Client: The target is a DUF771 domain-containing protein, with this sequence: MEITLTEQDLLSLAKQVAPLISPAKPDQDWAKLEDIRADLFAGKAKSWIRLYIFDRFPEVQIENGHQGAWVVGAHGQGSVTKIYLPYAREWMHERHNDIDWTAKMP

The starting minibinder is: SPEERRIKGLEGLFESAKILMAAAEKSPHVKEKAKARYLFNAIEGNMNQLLAIRKQDSPKARKIKKYLANVIGMLLFKFLDQIEKIMKLDQ

In silico complex, binder last:
């Protein structure tokens, strides 16, 4: 009996196939954090947004698995932080008053 | 349809992810496999949502399916990179 596909082969194949199925560039509903800071986050620095919004409200981070989440790669390590604008705008409409806009970086 | 072909492709990648996660659970690198498991659970949750609305054809449903497919794809990239890291550590 012959094993024709190792776990390493499966990983290699999956990494080659994934870009063909998932677009590398999100559509107009997604934005890079840098591109929408002024529009959505009052022009706060990326580090401020990560600390006082993404960390303070972990339900917004897609990796945490909550419905209606809107941030992928909240801390940017290894990938660009991306924002799903429809859910981000809805969340901000409902929760902007819960953000401490006067908070200072430590 | 292009949407249906994309969903079938994501299902196949998710089946691969299940096999790779099972392999990663054998690793002694506890912190690194926990990171992979965290990403896998997020992929699974989003796949379950996508499959639950697969047959709905309203404009709203199509938009939600597109969002979920994009999310699953981005999480899969992160998951596969984490699996690669674990396999390199196990060498």

Consultant: All structures and outcomes discussed here are computed predictions, and none is an experimental measurement.

Client: The first step is M87I, in the binder's third helix. How does it fare?

Consultant: Predicted affinity is about the same, so the starting design remains the template, the design each change is made on. M87 lies against target E7 and Q8, whereas isoleucine meets target L5 and L10. The pose shifts too, and the binder's first helix trades some contacts for others.

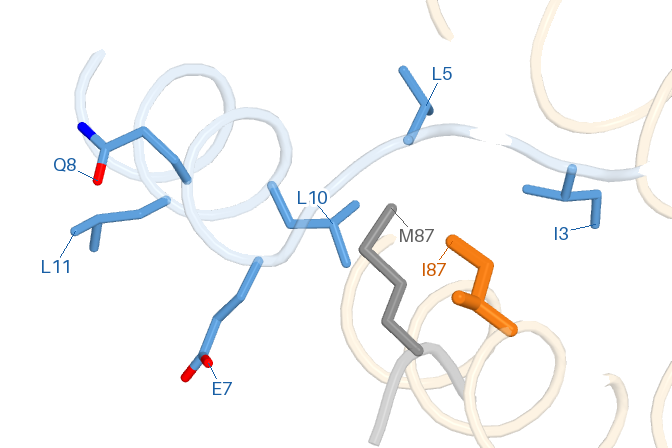
M87I, with the old side chain gray, the new one orange, and target residues including L5, E7, Q8 and L10 blue. Each close-up shows one of several predicted models, with close polar atoms joined by dashes; only those that persist from model to model count as bonds in the text.

Client: What about L13I, in the first helix?

Consultant: It is predicted to be tolerated, and the template stays. Leucine covers A14, V17, A18 and I21 on a target helix. Isoleucine loses A14 but keeps the rest, which seems to be enough hydrophobic cover.

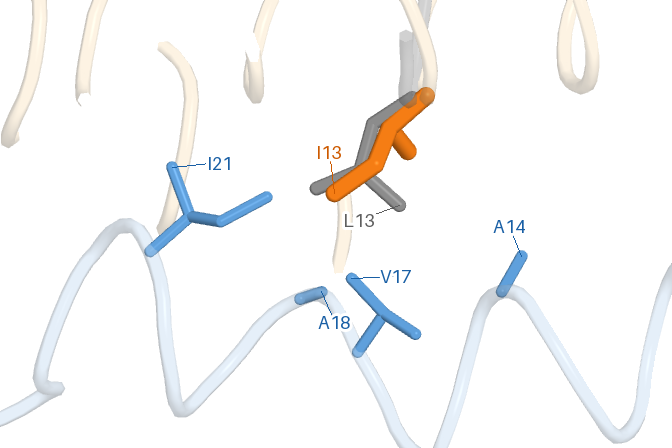
L13I beside target A14, V17, A18 and I21.

Client: And K78R, in the third helix?

Consultant: There is no real predicted change, so it is not kept. Lysine's hydrogen bond to target S79 gives way to a salt bridge from arginine to target E63, and binder Q49 gains a hydrogen bond to the backbone of target G65. The two arrangements appear comparable.

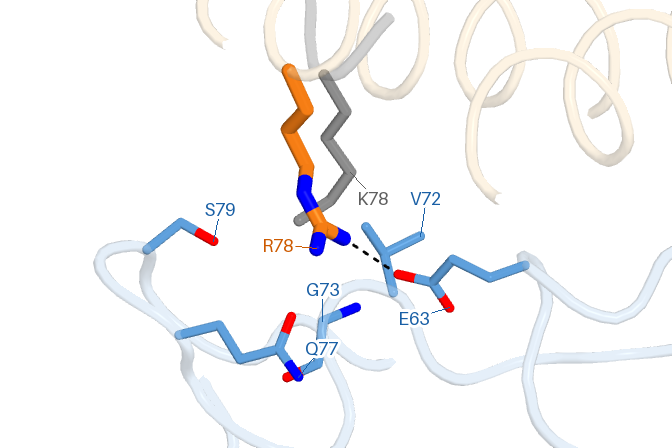
K78R with target E63, V72 and S79.

Client: What does G9M do in the first helix?

Consultant: Predicted affinity holds level, and glycine stays. G9 only grazes target I21, while methionine rests against target L20 and I21. The contacts do not explain why this extra packing earns nothing.

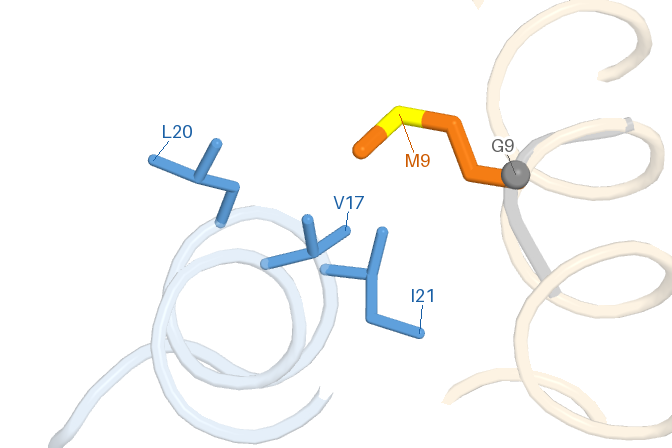
G9M near target V17, L20 and I21.

Client: How about I19R, further along that helix?

Consultant: It is neutral in silico and is not carried forward. Both side chains lie against target L10, so the hydrocarbon stem of arginine probably stands in for isoleucine.

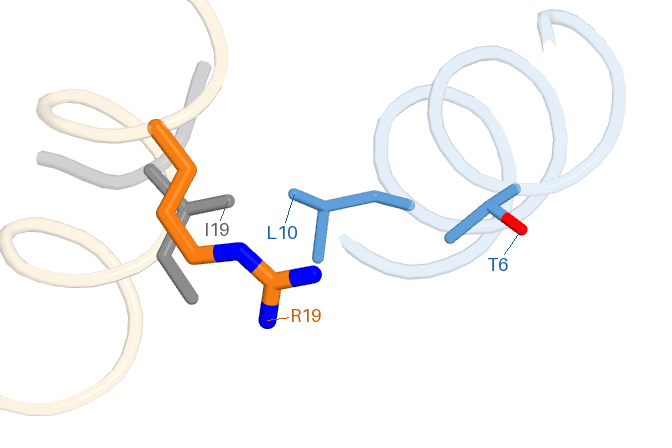
I19R with target T6 and L10.

Client: What happens with N70D, in the third helix?

Consultant: It gives a large predicted gain and becomes the template. Asparagine only brushes target P23 and W30, whereas aspartate sits against W30 and hydrogen bonds to it. A carboxylate is a good acceptor for the indole NH of tryptophan, which in this design may outweigh the nearby negative charge of target D27.

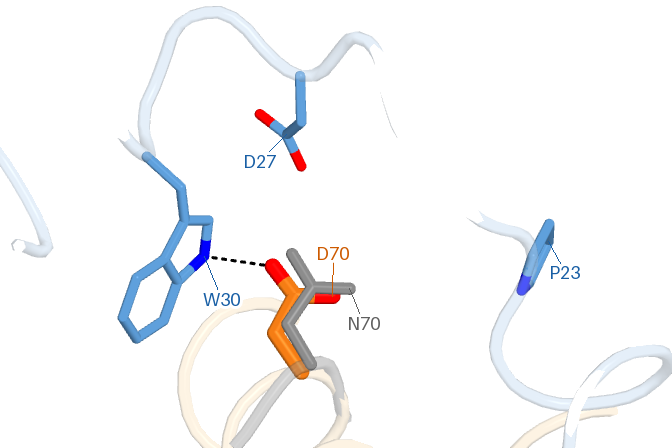
N70D among target P23, D27 and W30.

Client: On that template, how does K63W do in the same helix?

Consultant: It is a poorer predicted binder and is dropped. Lysine scarcely reaches target Y84, and tryptophan only skims target D29 and Y84, so the large ring finds little to hold. Binder Y38 also loses a hydrogen bond to the backbone of target E63, and binder K78 a salt bridge to that residue, though neither loss is clearly the cause.

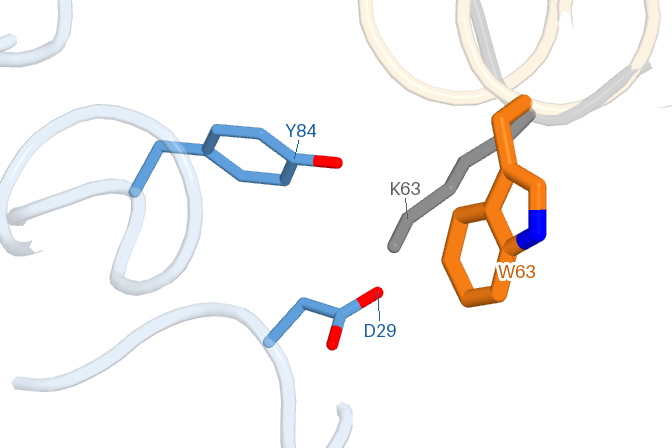
K63W near target D29 and Y84.

Client: And G45F, in the second helix?

Consultant: Predicted affinity rises, and F45 joins the template. Glycine has no stable target contact, but phenylalanine lies on the target loop at G65 and H66, and binder Q49 gains a hydrogen bond to target Q67. Covering this loop probably supplies the gain, which comes despite losing the same bonds to target E63 as in the previous step.

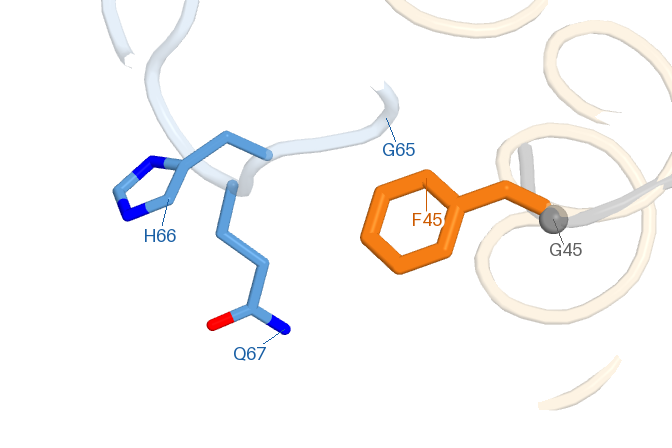
G45F with target G65, H66 and Q67.

Client: What does M74L do in the third helix?

Consultant: It performs about equally in silico, so methionine stays. Both side chains contact target W30 and V72, suggesting that either hydrophobic shape fits. Leucine adds target K82 and binder R6 gains a hydrogen bond to target S22, while binder Y67 loses its packing against W30.

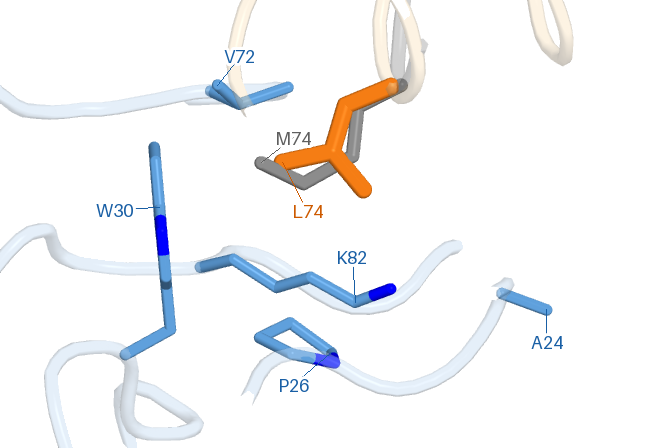
M74L beside target W30, V72 and K82.

Client: What about K78E?

Consultant: That is a predicted loss, and the template keeps lysine. The hydrogen bond to target S79 disappears, and glutamate sits close to target E63. Repulsion between the two carboxylates is the likely reason.

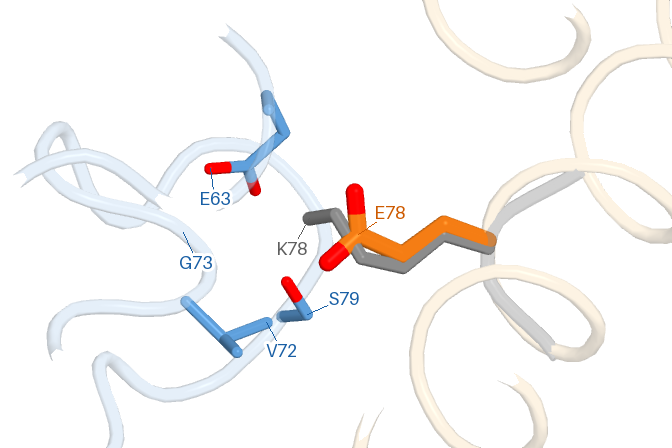
K78E with target E63, V72, G73 and S79.

Client: How does K63N compare with the template?

Consultant: Predicted affinity is essentially unchanged, and it is not adopted. In this template K63 forms a salt bridge with target D29, while asparagine just grazes target Y84. The bridge looks dispensable, so tryptophan's earlier loss may reflect its bulk more than the missing charge.

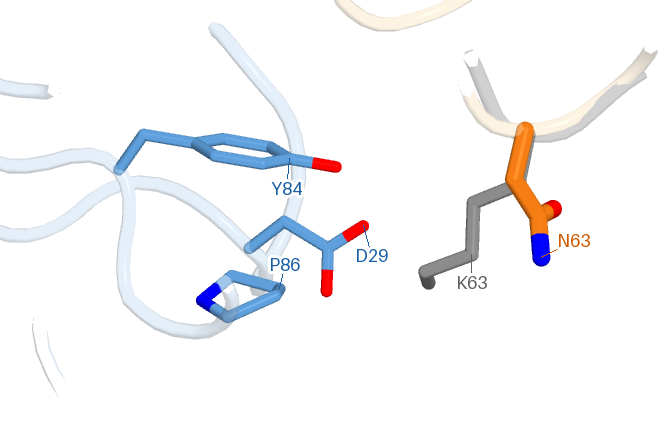
K63N near target D29, Y84 and P86.

Client: And K66Y, a turn further along the third helix?

Consultant: It underperforms in silico and is set aside. K66 pairs with D27 in a target loop, whereas tyrosine finds no lasting partner. Giving up a salt bridge for nothing plausibly accounts for the loss.

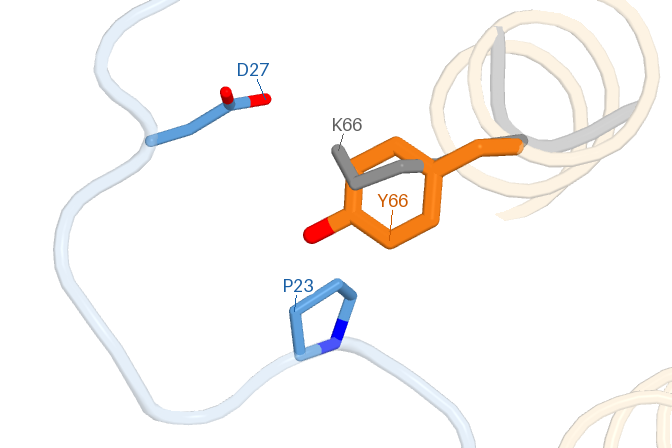
K66Y with target P23 and D27.

Client: What comes of Y38K, in the second helix?

Consultant: It is a better predicted binder and becomes the template. Like tyrosine, lysine lies against target E63 and hydrogen bonds to target N64, and it packs against N64 as well. Binder K78 switches from target S79 to a salt bridge with E63, while binder Q49 loses its bond to target Q67 and binder Y67 its packing against target W30. Added positive charge beside the acidic E63 may be what helps.

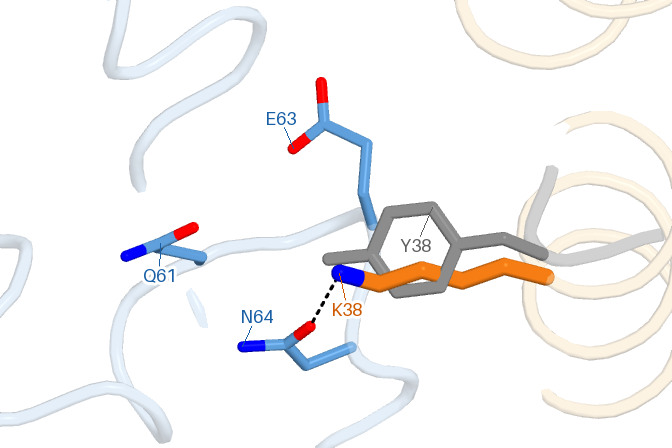
Y38K beside target Q61, E63 and N64.

Client: With K38 in place, what does K78L do?

Consultant: It is predicted to be tolerated, without displacing the template. Leucine gives up the salt bridge with target E63 and only skims that residue and target V72 and S79. Since lysine, arginine and leucine all serve in their respective templates, avoiding a negative charge seems to matter more here than supplying a positive one.

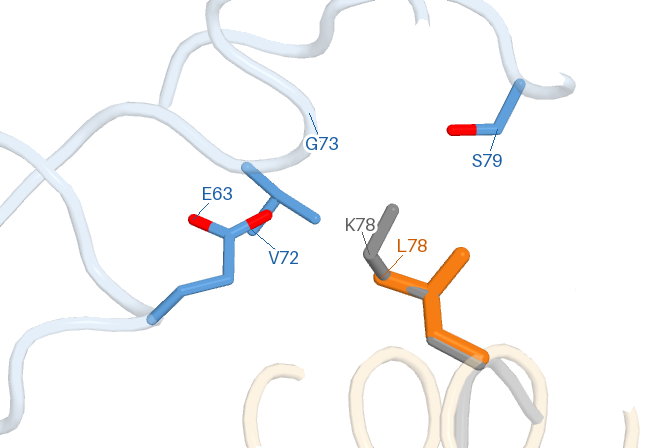
K78L with target E63, V72 and S79.

Client: And its neighbor, F77K?

Consultant: There is neither a predicted gain nor a loss, so phenylalanine stays. Its ring rests on target A18 and P19, while lysine makes no persistent contact. That packing apparently contributes little.

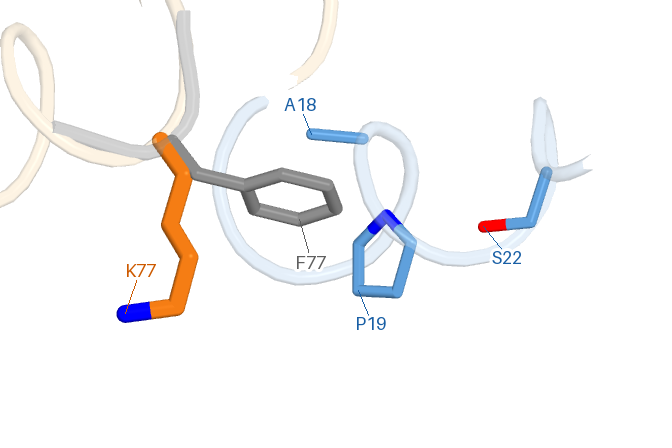
F77K near target A18, P19 and S22.

Client: What about D70N, which restores the starting residue?

Consultant: Predicted affinity stays about level, and the template keeps aspartate. Asparagine loses the hydrogen bond to target W30 but also removes the like charge beside target D27. Meanwhile binder K66 settles against D27 and binder Y67 against W30, which may compensate. The large earlier benefit of aspartate thus seems to depend on the surrounding design, and the contacts do not fully explain why.

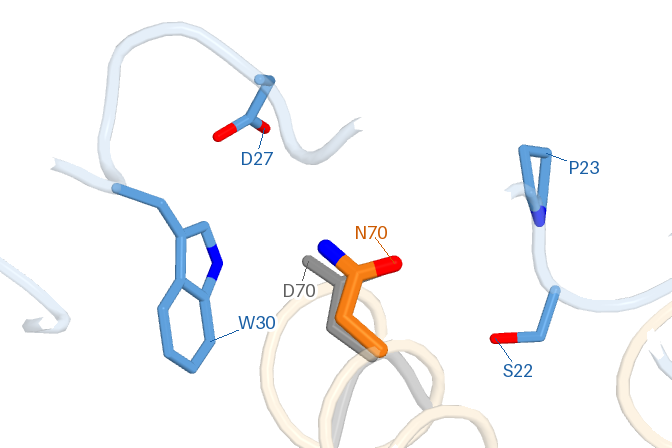
D70N among target S22, P23, D27 and W30.

Client: How does L80Q fare in the third helix?

Consultant: It is a comparable predicted binder and is not retained. Glutamine lies against target L11, A14 and K15 just as leucine does, so a polar side chain of similar size can apparently fill this space.

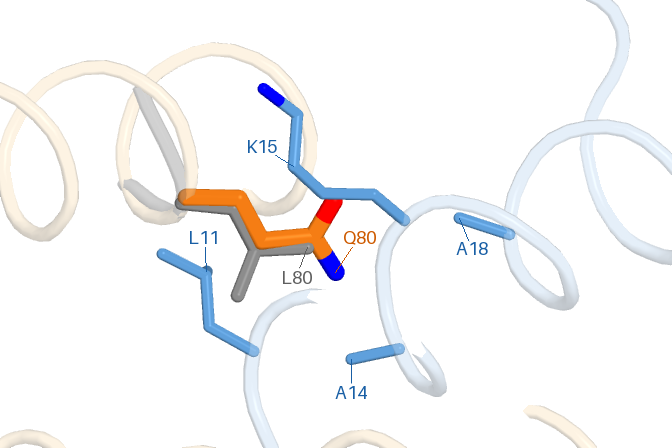
L80Q with target L11, A14 and K15.

Client: And K66R?

Consultant: It matches the template in silico, so lysine stays. Arginine preserves the salt bridge with target D27. Set beside the loss with tyrosine, this suggests that the position benefits from a positive charge, whichever residue supplies it.

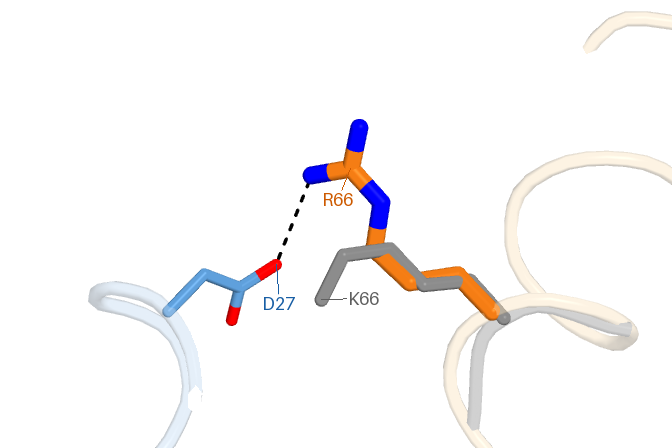
K66R beside target D27.

Client: Which design is best overall?

Consultant: The one carrying Y38K, G45F and N70D. It is a far better predicted binder than the start, and its interface is modelled with confidence. Its sequence is: SPEERRIKGLEGLFESAKILMAAAEKSPHVKEKAKARKLFNAIEFNMNQLLAIRKQDSPKARKIKKYLADVIGMLLFKFLDQIEKIMKLDQ

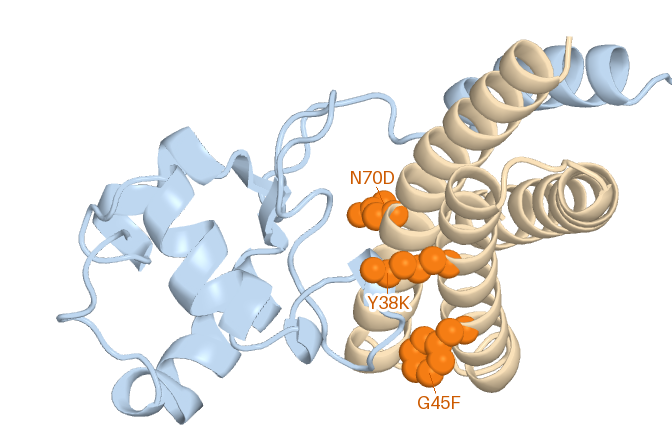
The whole final complex, with the target pale blue, the binder pale orange, and the side chains from Y38K, G45F and N70D as orange spheres.

Client: So what does this target want from a binder?

Consultant: The predictions favor a second helix that engages the target from E63 to Q67, with lysine at binder position 38 beside E63 and N64, and phenylalanine at 45 across the loop. On the third helix they favor lysine or arginine at 66, facing target D27. Aspartate at 70, bonded to target W30, is strongly favored in the starting design, although asparagine does about as well once K38 and F45 are present.

Around these, the modelled interface is largely hydrophobic. Binder L10, L13, L20, L80 and I83 line the target's helical face from L10 to I21, while binder V71, M74 and L75 cover target W30, I62 and V72. Binder Y67 meets target Y84 and Y87, and binder D81 and E84 pair with target K15. Most of those positions are not varied here, so their importance is inferred from the structure. Binder positions 9, 13, 19, 74, 77, 80 and 87 each accept the one alternative tried, with no predicted gain.

The predictions disfavor a negative charge at binder position 78 beside target E63, tryptophan at binder position 63, and trading the positive charge at 66 for tyrosine.